The target is an HTH marR-type domain-containing protein from Lactobacillales.

Target sequence: MFKIIRTIGGITRKIQSDSNHQFKSLGLSNNLFIYVIRVTENPGMFLAELADAIQIDRTTSFRTVQKLEKAGYVTLENDPDNQKIRRIFPTKKAADIYPLLHDYEKSQSDQLLVDLTSDEINELTRLIGKLRY

Starting minibinder: MTVSEEFRKAYFEIREYYENLAKENGGMSKEISNLLDSDLYDLLDAFEEKFDDEDDLLALFQELLNQ

The two are predicted to dock like this:
Amino acid sequence: MFKIIRTIGGITRKIQSDSNHQFKSLGLSNNLFIYVIRVTENPGMFLAELADAIQIDRTTSFRTVQKLEKAGYVTLENDPDNQKIRRIFPTKKAADIYPLLHDYEKSQSDQLLVDLTSDEINELTRLIGKLRY
Amino acid sequence: MTVSEEFRKAYFEIREYYENLAKENGGMSKEISNLLDSDLYDLLDAFEEKFDDEDDLLALFQELLNQ
Repeated sequence: MFKIIRTIGGITRKIQSDSNHQFKSLGLSNNLFIYVIRVTENPGMFLAELADAIQIDRTTSFRTVQKLEKAGYVTLENDPDNQKIRRIFPTKKAADIYPLLHDYEKSQSDQLLVDLTSDEINELTRLIGKLRY
Repeated sequence: MTVSEEFRKAYFEIREYYENLAKENGGMSKEISNLLDSDLYDLLDAFEEKFDDEDDLLALFQELLNQ
């Protein structure tokens, strides 16, 4: 009974390979484009909230935020209620490319689901929600 | 003192400060944890160019976080 976990792994590797080619010129290979999407959709997250949203360890998350800050995609700003706490905001550069990133993610989702009916997509969504990971 | 020893010393100064603050405030709150994360992020940024290889800095950071 390994088909499900092996299929998930294959889908993940295919998307990573495709996005690496797609976004290499933007410096957003290695899933960096996902961080830009999440930060643009939810501006002002704490560092821990972003790590949780991506489901990744703190070290990897901090390194990725560093890279994105240097590449000009995000800024860390002080929380107005506690000026020592950093919150993560998208830059204009991130906002300018967000439609491209959003359309790419939607296209990958549409392609993945192309042979499923609406009822099958709803049932798949319900079943995925039961998985423990 | 080596760069690694300097980073390790700075890391524990930050960590001890927030551990003591948590004790004074009845435990590690989300606010104190977010302050700690913010200082640790700034520490990484301050030491990035001091290490010849950034991967060595990140490996040391991960080691310390696991302690």

All structures and binding effects here were predicted by computation, not measured.

Y41V left the binder a far weaker one than the starting design, as predicted. On binder helix 2, Y41 had nestled among target L47, F62, V65, Q66 and L76, hydrogen bonding to E69 and the Q66 backbone. The mutant could not be placed reliably, probably because valine lacked both the ring's reach and its hydroxyl.

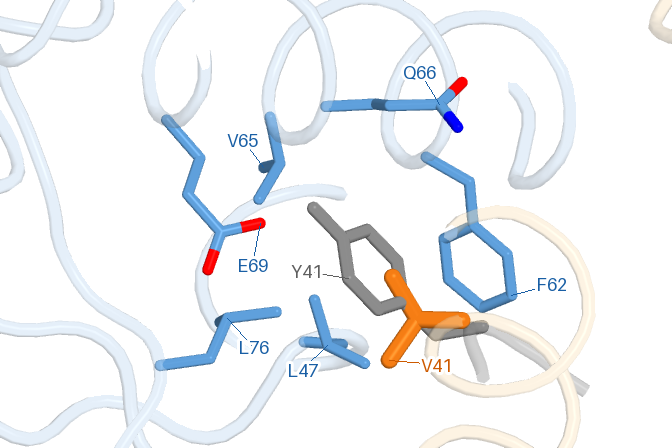
Y41V, with the old side chain in gray, the new one in orange, and target L47, F62, V65, Q66, E69 and L76 in blue. In every panel, a dashed line is a polar contact in that particular model; a bond that most other predictions lack is treated as absent in the text.

The F61Y mutant's predicted engagement with the target faded sharply. F61, on binder helix 3, had rested against target T59 and F62, whereas tyrosine gave no dependable binding mode. The added hydroxyl may have been crowded, or buried without a partner.

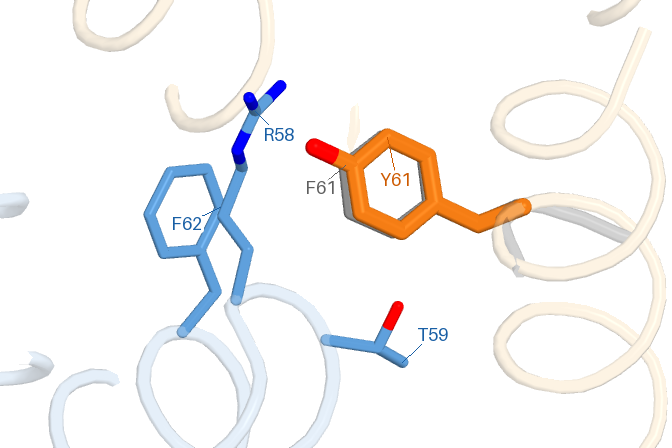
F61Y laid onto the earlier design's pose, beside target R58, T59 and F62.

The computed verdict on L40I was essentially unchanged binding, so the starting design remained the incumbent. On helix 2, L40 had only grazed target R58 and F62. Isoleucine settled against F62, but binder L65 lost contact with target R58, perhaps cancelling any gain.

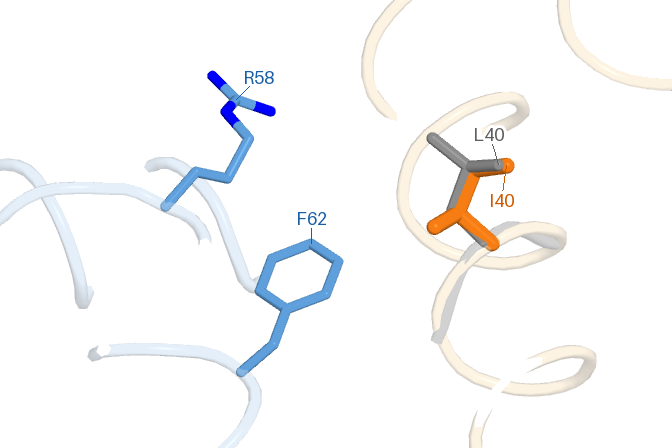
L40I with target R58 and F62.

N34Y made for a much weaker binder in the prediction. N34, on helix 2, had lain against target loop residues F46 and I85. No convincing complex emerged with tyrosine, suggesting that the ring was too bulky despite those hydrophobic neighbors.

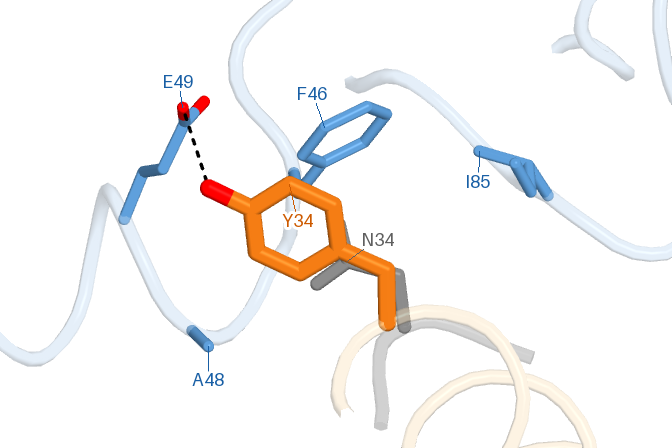
N34Y with target F46, A48, E49 and I85.

With D42K, modelled engagement faded. The helix 2 aspartate had formed a salt bridge with target R86, and the mutant's placement was uncertain. Reversing the charge presumably turned attraction into repulsion.

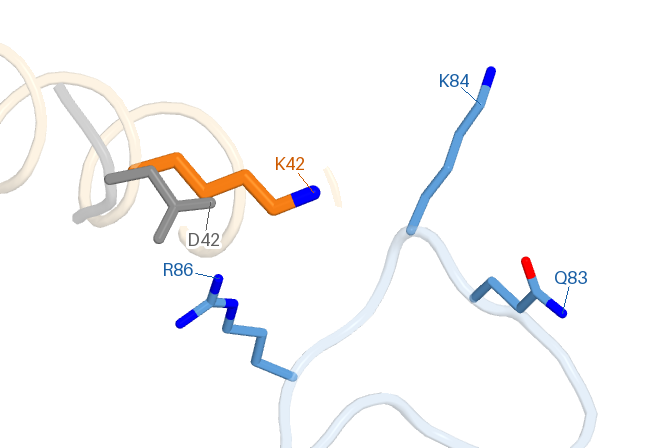
D42K with target Q83, K84 and R86.

The predicted verdict on D45K was improved binding, and this mutant became the incumbent. D45, on helix 2, had merely brushed target Q66, while lysine formed a salt bridge with target E69. A longer, positive side chain apparently made use of an acidic neighbor that aspartate could not pair with.

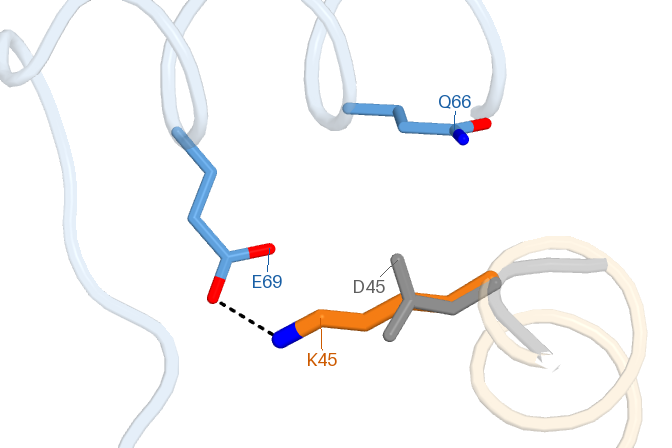
D45K with target Q66 and E69.

N34F left the binder far weaker than the D45K incumbent in the model. Phenylalanine kept asparagine's contacts with target F46 and I85 and added A48, so the contacts did not explain the loss. Since tyrosine had also fared badly, ring bulk seemed a likelier culprit than the hydroxyl.

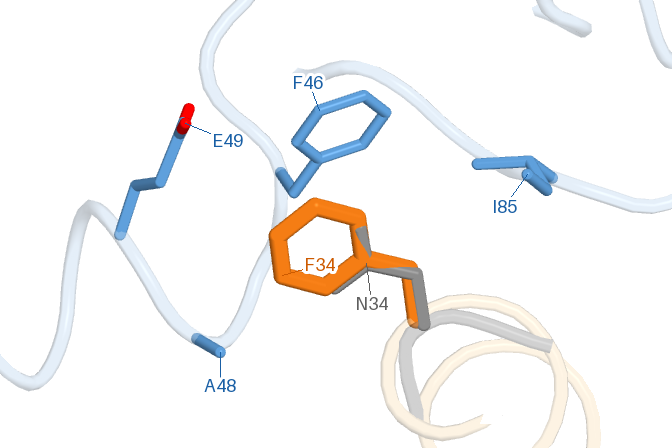
N34F with target F46, A48, E49 and I85.

The L35M mutant's predicted engagement intensified greatly, and the substitution joined D45K in the incumbent. On helix 2, leucine had leaned on target K84 and I85; methionine retained both and also reached N82. Its flexible, unbranched chain plausibly followed the contour of this loop more closely.

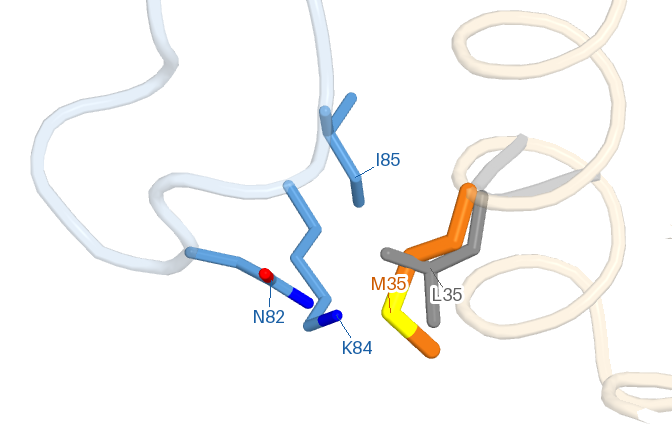
L35M with target N82, K84 and I85.

For Q62S, the modelled verdict was about the same binding, and glutamine stayed. Binder Q62, on helix 3, had hydrogen bonded to target T59, which the shorter serine scarcely reached. That bond seemed to be worth little, as is common where water can take a partner's place.

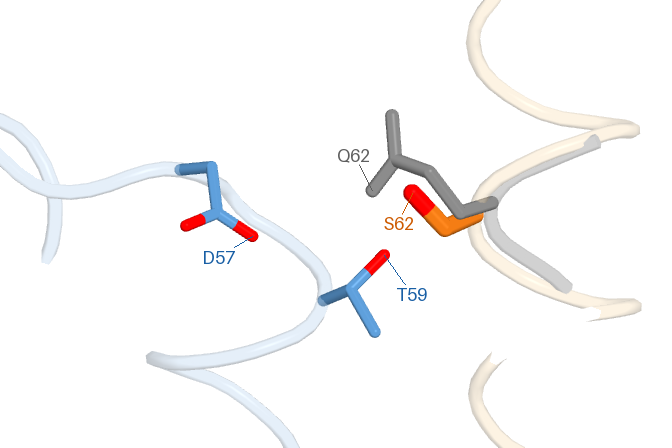
Q62S with target D57 and T59.

L58Y produced a stronger predicted binder and was carried forward with D45K/L35M. Both leucine and tyrosine at this helix 3 position lay against target T59 and R63. Elsewhere, R63 gained a salt bridge with binder D55 and lost one with binder E48. Aromatic rings pair well with arginine, which may explain the gain, although the rearranged salt bridges could also have contributed.

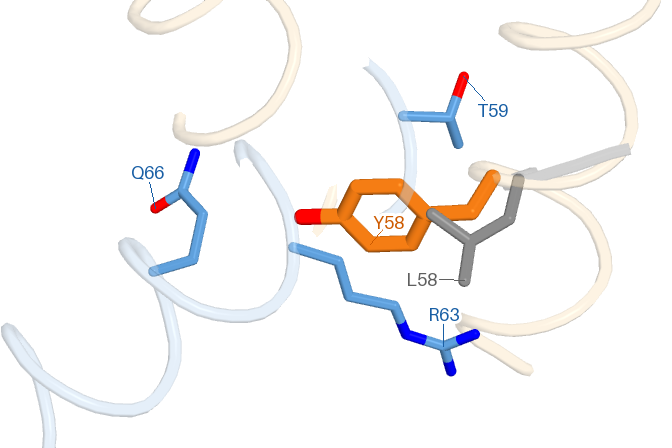
L58Y with target T59, R63 and Q66.

The E31R mutant's computed engagement remained roughly steady, so the incumbent stood. E31, on helix 2, had hydrogen bonded to target N82, whereas arginine only skimmed N82 and I85. Tolerance of both a lost bond and a reversed charge suggested a peripheral position.

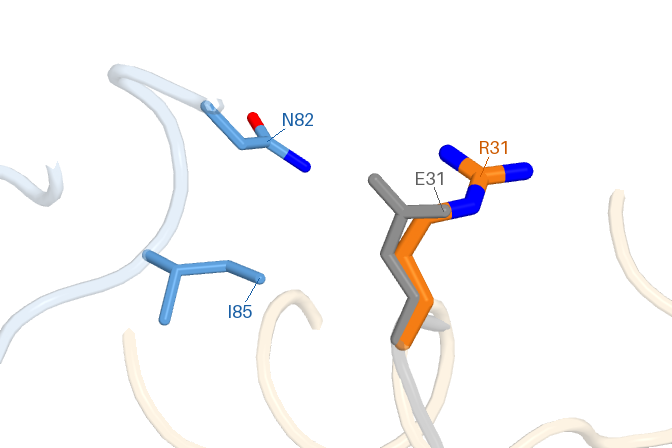
E31R with target N82 and I85.

The verdict on L40Y was little change in predicted binding, and leucine was retained. Tyrosine, like leucine, made only glancing contact with target R58 and F62. Together with L40I, this implied that the position could accommodate different shapes without contributing much.

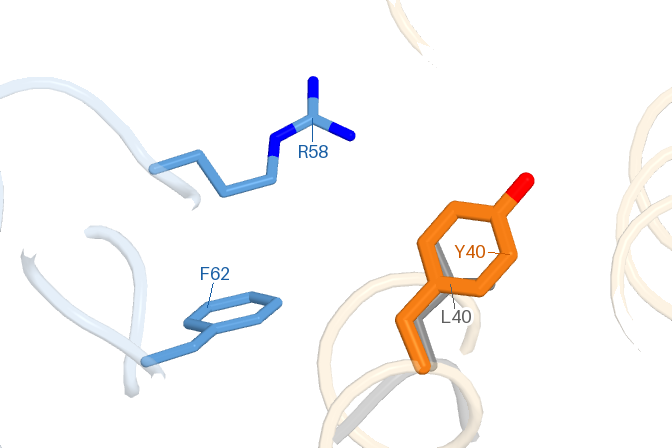
L40Y with target R58 and F62.

Y58M left the binder weaker than the incumbent in the calculation. Methionine still met target T59 and R63, but binder E54 no longer nestled against R63. With both leucine and methionine ranking below tyrosine, hydrophobic contact alone seemed insufficient, and the ring may have helped position the arginine.

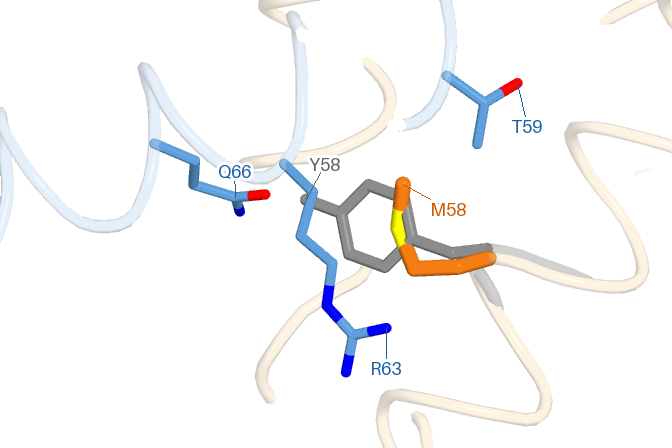
Y58M with target T59, R63 and Q66.

When Q62S was tried on the D45K/L35M/L58Y incumbent, predicted engagement held about steady, and the substitution was not adopted. Serine stayed in contact with target T59 but lost glutamine's hydrogen bond to it. The bond thus appeared dispensable in both backgrounds.

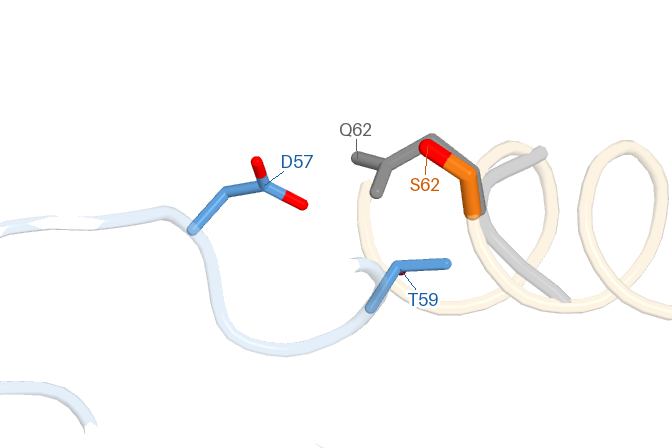
Q62S with target D57 and T59.

The computed verdict on D42E was practically unchanged binding, so aspartate remained. Glutamate preserved the salt bridge with target R86. Set beside D42K, this suggested that charge mattered more than exact length.

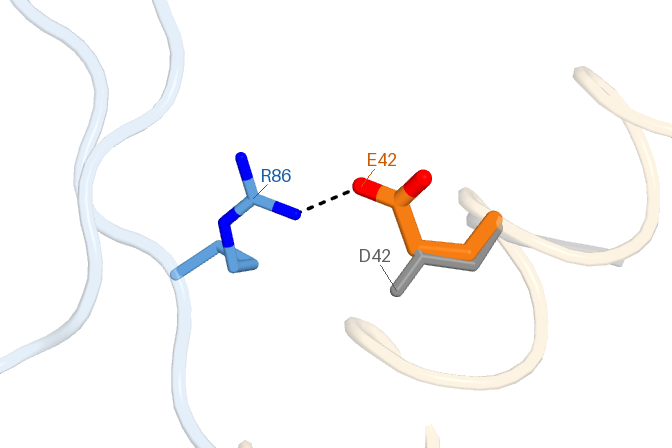
D42E with target R86.

D37G yielded a far weaker predicted binder. On helix 2, D37 had formed a salt bridge with target R58 and pressed against F62, and the mutant had no trustworthy bound arrangement. Glycine removed the side chain behind both interactions and may also have loosened the helix; this mutant could not separate those effects.

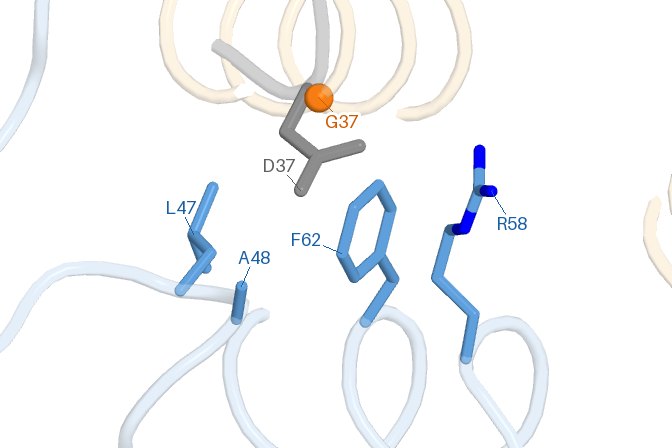
D37G laid onto the earlier design's pose, beside target L47, A48, R58 and F62.

The best design overall was L35M/D45K/L58Y, which had a confidently modelled interface and was predicted to bind far better than the starting design.

Final sequence: MTVSEEFRKAYFEIREYYENLAKENGGMSKEISNMLDSDLYDLLKAFEEKFDDEDDLYALFQELLNQ

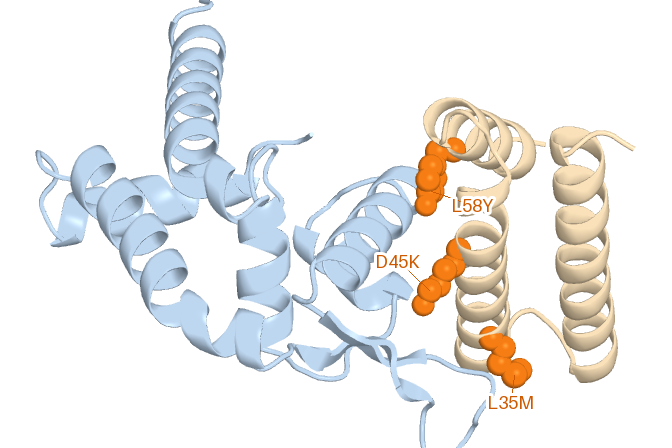
The whole final complex, with the target in pale blue, the binder in pale orange, and the L35M, D45K and L58Y side chains as orange spheres.

For this target, the predictions favored a binder with aromatic anchors on helices 2 and 3. Binder Y41 covered the patch around target L47, F62, V65 and L76 while hydrogen bonding to E69, and binder F61 sat against target T59 and F62. Flexible methionine at binder position 35 suited the target loop at N82, K84 and I85, and tyrosine at 58 suited target T59 and R63. Charges did best when matched locally: aspartate at binder position 37 for target R58, either acid at 42 for target R86, and lysine at 45 for target E69.

The models disfavored valine at binder position 41, an added hydroxyl at 61, aromatic rings in place of the compact N34, glycine at 37, a positive charge at 42, and leucine or methionine in place of Y58. Binder positions 31, 40 and 62 tolerated the substitutions tried, but none of those offered a predicted gain.